User: The target is a SnoaL-like domain-containing protein from Bacteroidota, possibly just one domain of it. Where does the nanobody sit?

Target sequence: MENLKTFFQELYYNFNTRKIDLVIARMTDDVKWANGMEGGYVFRHKGVKEYWTRQFTMIRSNVTPLEIEQEKDLVKIKVHQVVHDLNETLLSDEIVYHYFRMRGDRIAGFDIGKAP

Starting nanobody: QVQLQESGGGLVQAGGSLRLSCAASAALSSFYMMGWYRQAPGKERAAAAAAFGNGNTVAADSVKGRFTISRDNAKNTVYLQMNSLKPEDTAVYYCAAADRERPSVKYWGQGTQVTVSS

Folding the sequences together gives this model.
């Protein structure tokens, strides 16, 4: 498995530059992905791709990982998330937490919020 | 537990206006985002307009210039002013909110029907 820090730095870089097929390629076929914008979850590669395609018609997110912690298959990442509309108007500037459930070298699950 | 209660839906002629209200059971400052989503017949629910903690807003292209989202912090209420309504605006409108600990939509209202006649 490549270095955890490098893995997620590249993942967020690809997301921030809208290279979503590269991000999705790091997911398991059966991925369960939190839908932050619409609530609930999207599933599998198609579900994630459709969700991000809709999101990019309204906003631009820039997500920077700050701190990475891992316990077994759970990775917790403190991120700085900055969101603009398509005209570069600031909508949000927050510190949030991302949770990734790993299966081997791939992401099987993603959630947003606070650790239990 | 946060509750959201919509009101103000109804039947209106094309070109008309409606104002939707969403009363929250918690202070609006506790939310990362509050917004209005809509589900037209045969369509998936989609964002119409949203307000963020800094007071700035976003709207879908289909409603930009016609719909305005606003807040009354003292009343814990979010409004959607809908002007120049079109038949394609017919949908169930949902108030939604994301709290700051989980910046994803967590709370939904029951929905209010808006019907725009020709």

Expert: It covers the target's strand residues L91, S92, E94, V96 and I112, the helix residue M58, and loops around G36, L90 and K114. Numbering is sequential along each chain, rather than by an antibody scheme. All structures and binding effects here, however plausible, are computed and not measured.

User: What does the nanobody mutant Y32K/R102F do?

Expert: It is predicted to bind worse than the starting design, which stays the current lead. In CDR1, Y32 lies against the target's S92 and E94, while R102 in CDR3 hydrogen-bonds to the target's I112 backbone. The mutant has no reliable pose, and this pair alone cannot tell us which replacement matters.

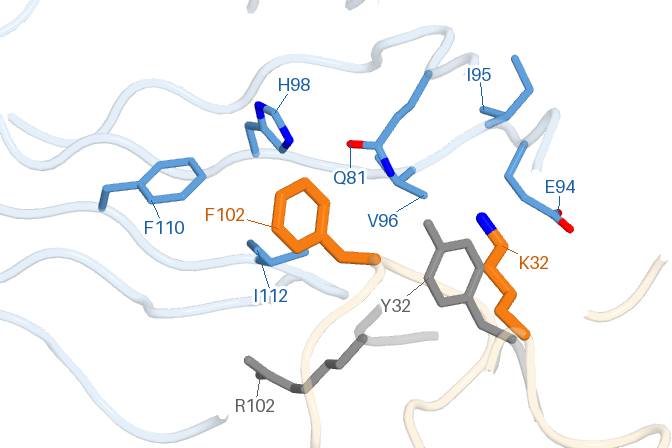
Y32K/R102F overlaid on the earlier pose near the target's E94, V96 and I112, with old side chains gray, new ones orange and target residues blue. Throughout, dashed lines are the polar contacts of just the one model drawn; a bond that most other predictions lack is treated as absent in the text.

User: What about V58P in CDR2?

Expert: That is inferior by the score. V58 nestles against the target's M58 and L91. The mutant's placement is uncertain, but proline may distort the backbone supporting this hydrophobic contact.

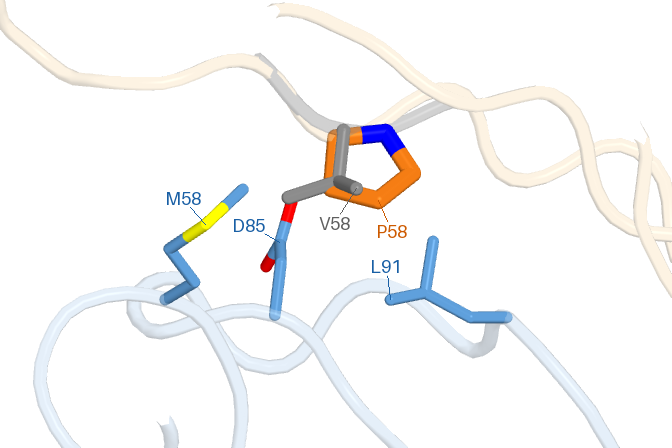
V58P overlaid on the earlier pose, beside the target's M58, D85 and L91.

User: And Y32K alone?

Expert: It is predicted to be damaging, even without R102F. Lysine could in principle pair with the target's E94, but no dependable pose emerges. A flexible, charged chain probably cannot stand in for the ring lying over S92 and E94.

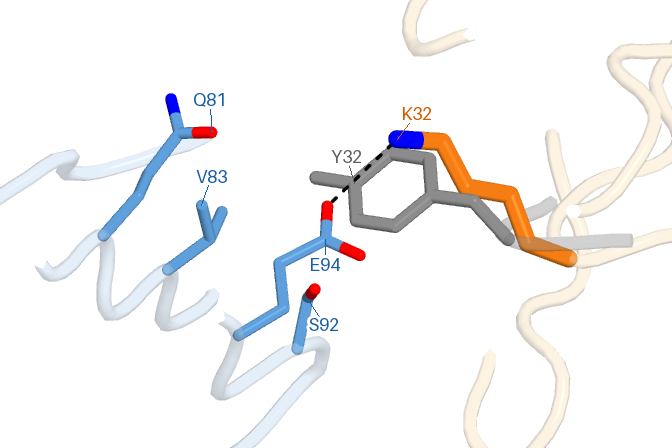
Y32K with the target's Q81, S92 and E94.

User: How does E101D/R102F fare?

Expert: The model predicts worse binding. E101 in CDR3 forms a salt bridge with the target's K114, and the shorter aspartate may struggle to reach it. However, R102 changes too and the pose is unresolved, so neither replacement can be singled out.

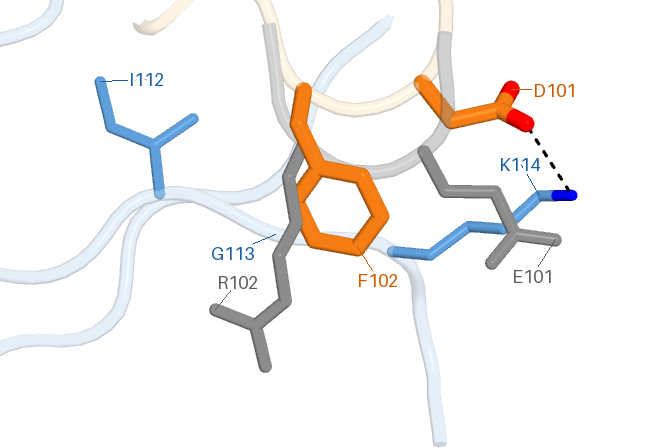
E101D/R102F with the target's I112, G113 and K114.

User: What happens with N54F/N56V?

Expert: The pair is inferior by the score. Both CDR2 asparagines hydrogen-bond to the target's L90 backbone, and N56 also touches T89. Neither new side chain can make such bonds, which may be why the mutant finds no clear placement.

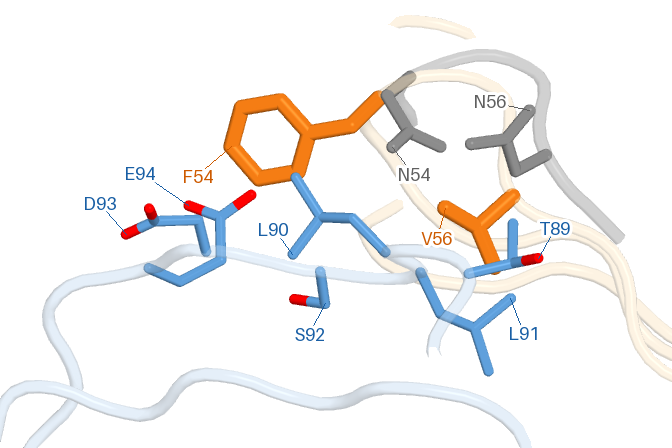
N54F/N56V overlaid on the earlier pose, near the target's T89, L90 and L91.

User: And F52A, also in CDR2?

Expert: Binding is expected to be worse. F52 rests on the target's L91. The mutant cannot be placed reliably, though a methyl group would presumably leave much of that leucine uncovered.

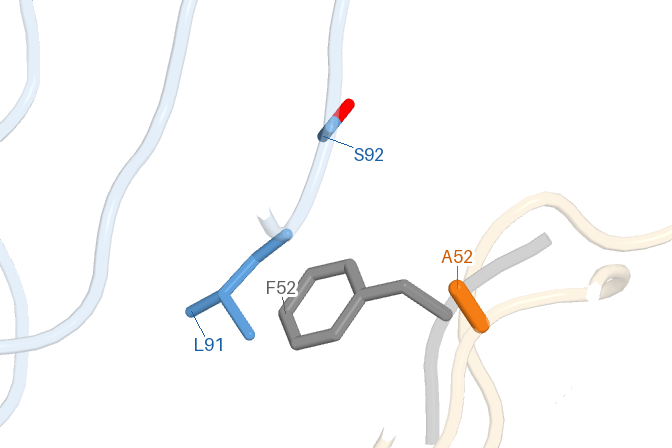
F52A overlaid on the earlier pose, beside the target's L91 and S92.

User: What about F52L/A59Y?

Expert: This mutant is also predicted to bind worse, and its pose is uncertain. Leucine keeps position 52 hydrophobic but removes the ring from the target's L91. Tyrosine adds bulk where A59 only grazes the target's M58. Either could be responsible.

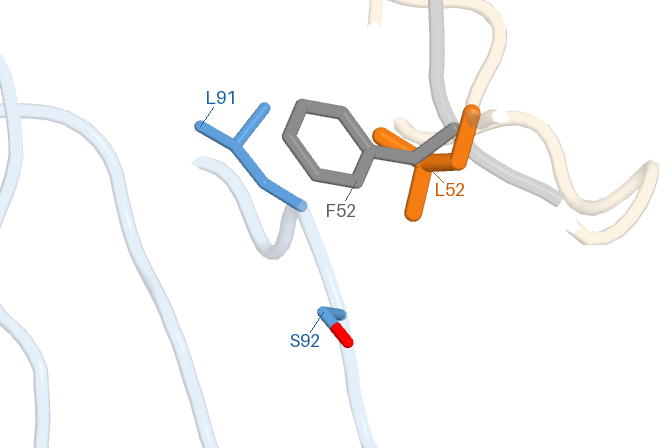
F52L with the target's L91 and S92.

User: How does N56H do?

Expert: It is predicted to be damaging, and the current lead is still the starting design. Histidine can form hydrogen bonds, but its ring may not match asparagine's fit against the target's T89 and L90 backbone. There is no trustworthy pose to check this against.

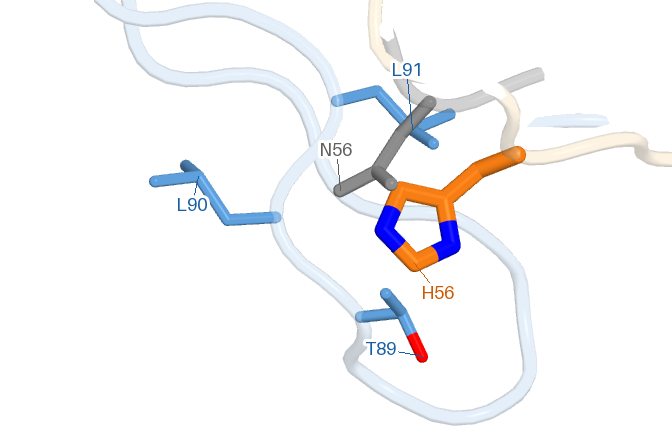
N56H with the target's T89, L90 and L91.

User: What does R102Y do?

Expert: It is far superior by the score and becomes the current lead. Arginine's hydrogen bond to the target's I112 backbone gives way to tyrosine lying against G113. Glycine leaves room for a close approach, and removing a positive charge near the target's K114 may also help.

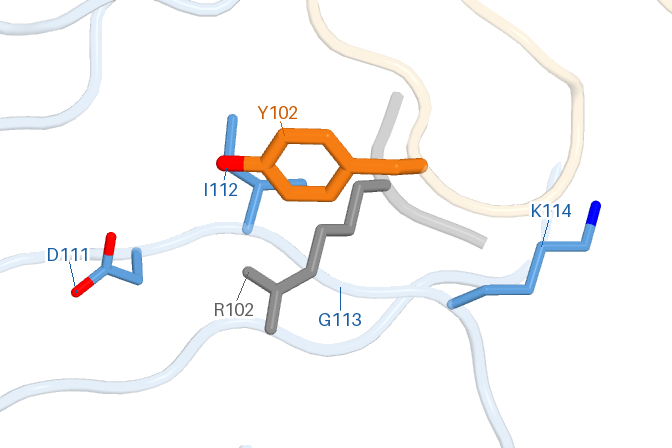
R102Y with the target's I112, G113 and K114.

User: And P103L on that background?

Expert: It is predicted to be highly advantageous, so the current lead now carries R102Y/P103L. In the previous lead, this CDR3 proline touches the target's V96, whereas leucine reaches both V96 and E94. The longer hydrophobic side chain probably covers more of the strand, including the nonpolar stem of the glutamate.

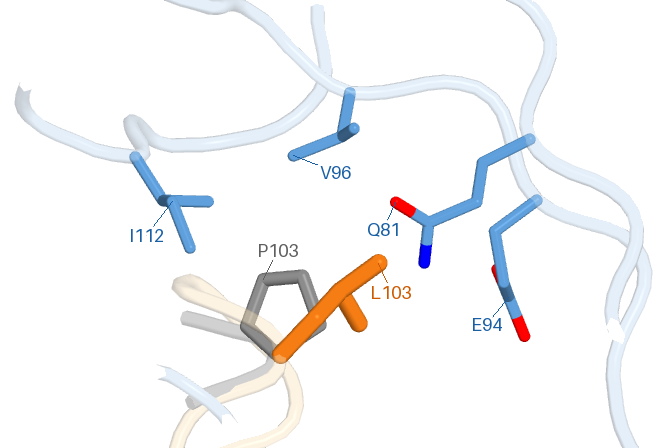
P103L with the target's E94, V96 and I112.

User: What about L103F?

Expert: It is predicted to be tolerated, scoring about the same, and leucine stays. Phenylalanine touches the same target residues, E94 and V96, while the nanobody's Y102 loses contact with G113. The extra bulk seems to bring no net gain.

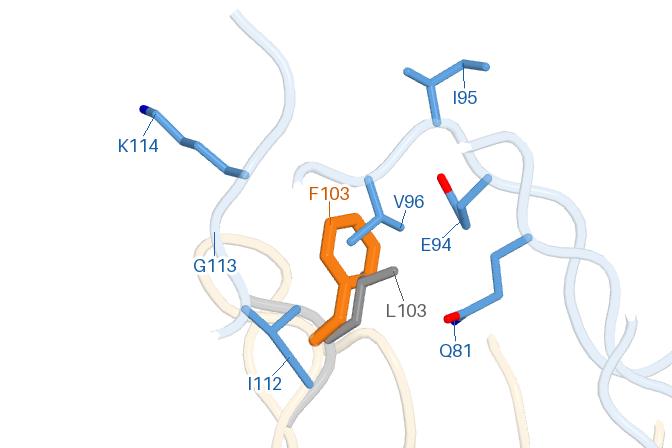
L103F with the target's E94, V96 and I112.

User: How does M33F/M34V in CDR1 fare?

Expert: The pair is superior by the score, and both replacements join the current lead. Neither methionine has a steady target contact. F33 just brushes the target's M37, V34 still makes no lasting contact, and the nanobody's V105 gains one with G39. The benefit may be indirect, through the way the loops settle, and cannot be assigned to either replacement.

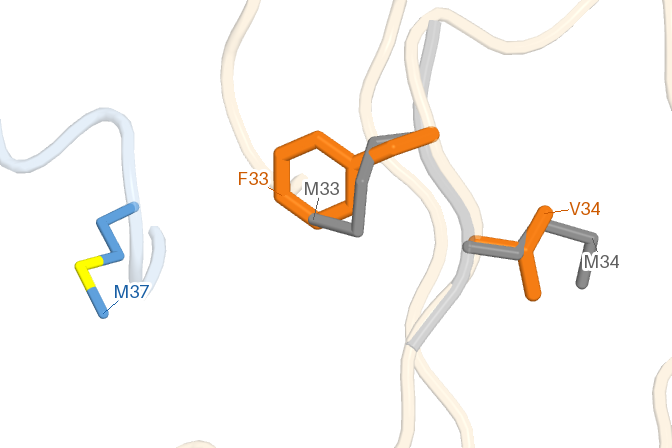
M33F/M34V with the target's M37.

User: And Y32F?

Expert: It is predicted to bind worse than the current lead. The ring still lies over the target's S92 and E94, but the hydroxyl's hydrogen bond to S92 is gone, as is the salt bridge between the nanobody's R100 and E94. Together with Y32K, this suggests that both ring and hydroxyl matter.

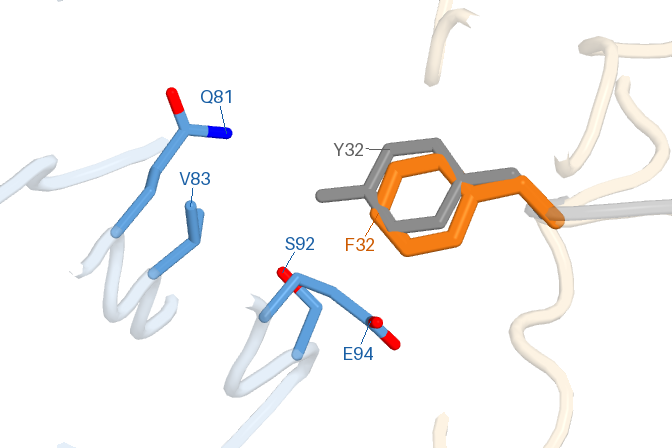
Y32F with the target's Q81, S92 and E94.

User: What happens with F52D?

Expert: By the score, it is far inferior. A small, charged side chain replaces the ring on the target's L91, and the pose becomes unreliable. Aspartate is probably a poor partner for that hydrophobic surface.

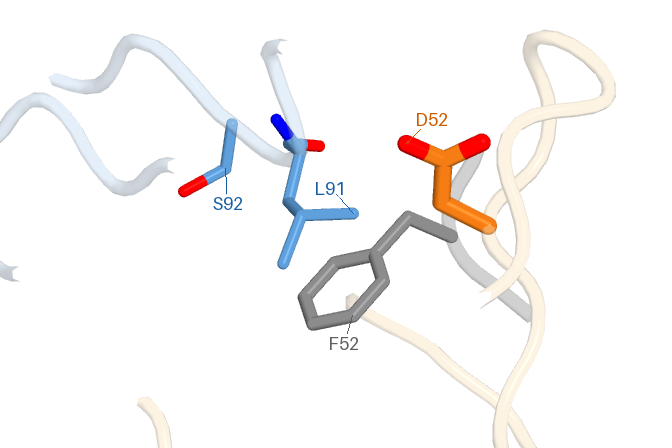
F52D overlaid on the earlier pose, beside the target's L91 and S92.

User: What about N54Y/R100A?

Expert: The pair is predicted to be severely damaging. It removes the asparagine that bonds to the target's L90 backbone and the CDR3 arginine that pairs with E94. No credible pose remains, and the two effects cannot be separated.

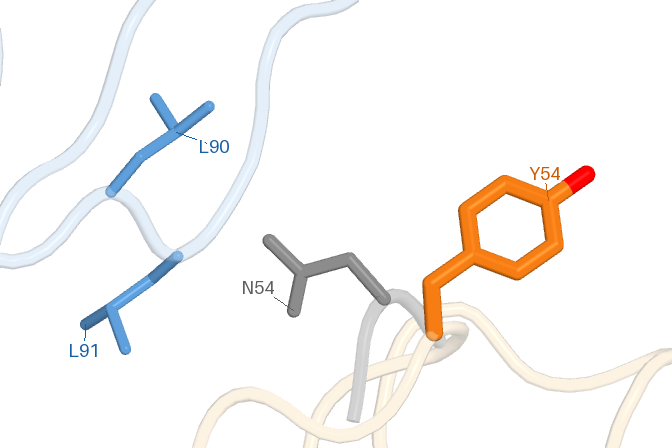
N54Y overlaid on the earlier pose, beside the target's L90 and L91.

User: How does S104W in CDR3 do?

Expert: Much worse binding is predicted. Tryptophan touches the target's G36, as serine does. Elsewhere, the nanobody's V105 loses contact with M37, and its framework Y37 gains contact with E38. These shifts hardly explain so large a drop, though the bulky ring may crowd the target's loop.

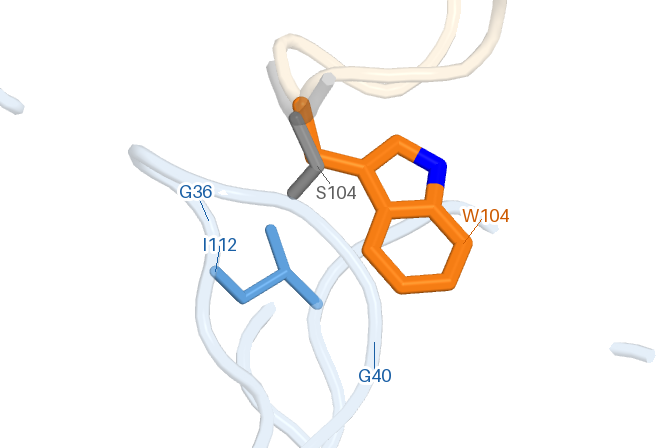
S104W with the target's G36, G40 and I112.

User: And F52I?

Expert: It is far inferior by the score, with no settled pose. Isoleucine is hydrophobic, so that property alone appears insufficient against the target's L91. Taken with the alanine, leucine and aspartate mutants, this points to a need for phenylalanine's broad, flat shape.

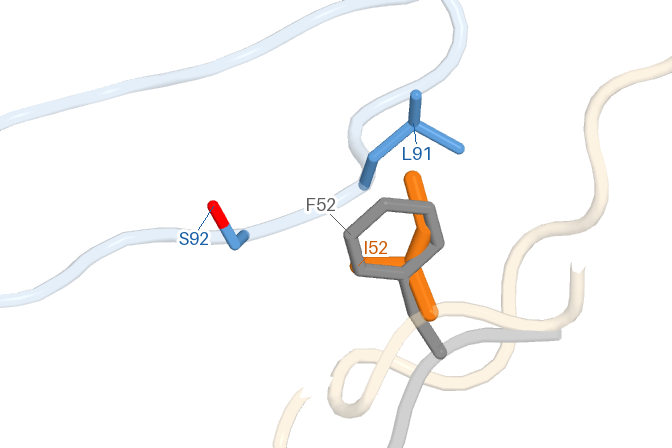
F52I overlaid on the earlier pose, beside the target's L91 and S92.

User: What does L103S do?

Expert: It is predicted to be damaging. Serine keeps contact with the target's V96 but no longer reaches E94. The nanobody's V58 also loses contact with D85, and a new hydrogen bond from Y32 to Q81 does not compensate. Since leucine and phenylalanine both reach E94, while proline and serine fall short, a large hydrophobic side chain seems to suit this spot.

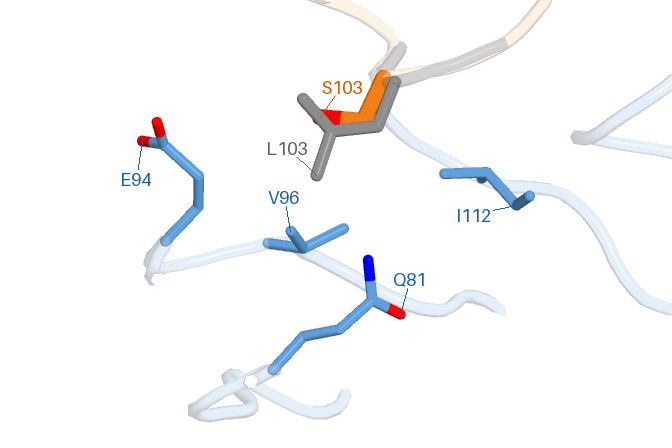
L103S with the target's Q81, E94 and V96.

User: What about Y102I?

Expert: The score is essentially unchanged, and the current lead keeps tyrosine. Y102 lies against the target's G113 and K114, whereas isoleucine only skims I112 and G113. The nanobody's E101 gains a backbone hydrogen bond with K114, while V105 loses contact with M37. A ring is apparently unnecessary here, so the earlier gain may owe much to replacing arginine with an uncharged residue.

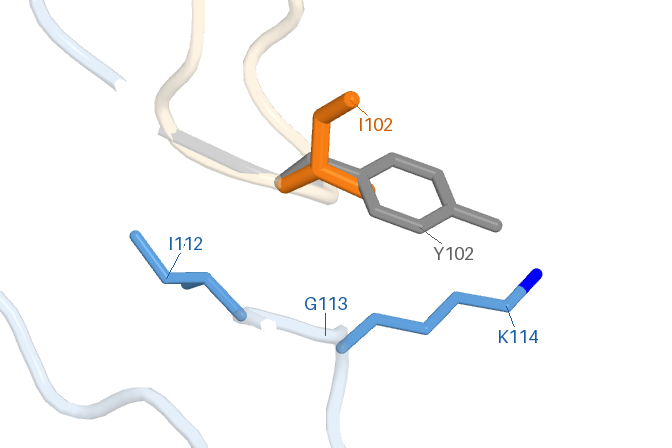
Y102I with the target's I112, G113 and K114.

User: Which design is best overall?

Expert: The nanobody carrying M33F/M34V/R102Y/P103L is predicted to bind far better than the starting design, and its interface is modelled with confidence.

Final nanobody: QVQLQESGGGLVQAGGSLRLSCAASAALSSFYFVGWYRQAPGKERAAAAAAFGNGNTVAADSVKGRFTISRDNAKNTVYLQMNSLKPEDTAVYYCAAADREYLSVKYWGQGTQVTVSS

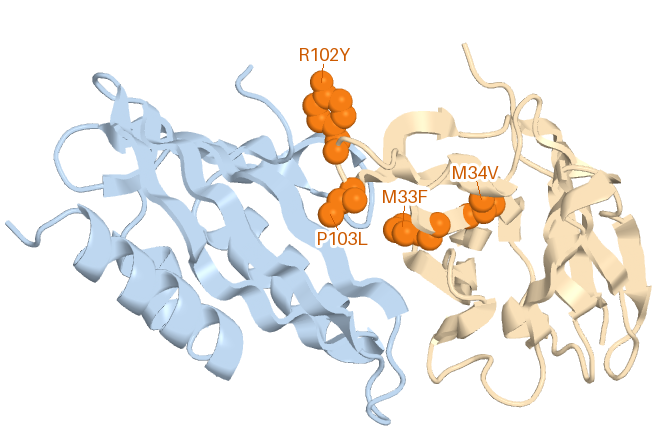
The whole final complex, with the target pale blue, the nanobody pale orange and side chains that differ from the start as orange spheres.

User: What does this target want from a binder?

Expert: In CDR3, the predictions favor an uncharged, fairly large side chain at 102, tyrosine or isoleucine, beside the target's G113. At 103 they favor leucine or phenylalanine spanning E94 and V96, and at 104 serine over tryptophan against G36. The final model also has salt bridges from the nanobody's R100 to E94 and from E101 to K114, although neither residue is replaced on its own.

In CDR1, they favor tyrosine at 32, whose ring and hydroxyl both engage the target's S92, and F33 with V34 as a pair. In CDR2, they favor F52 and V58 against the target's L91, with asparagines at 54 and 56 bonding to the L90 backbone. The nanobody's Y37 and V105 complete the site with backbone-directed hydrogen bonds to the target's M37 and G36, though these positions are never varied.

They argue against lysine or phenylalanine at 32, small, aliphatic or charged side chains at 52, histidine at 56, proline at 58, arginine at 102, proline or serine at 103, and tryptophan at 104.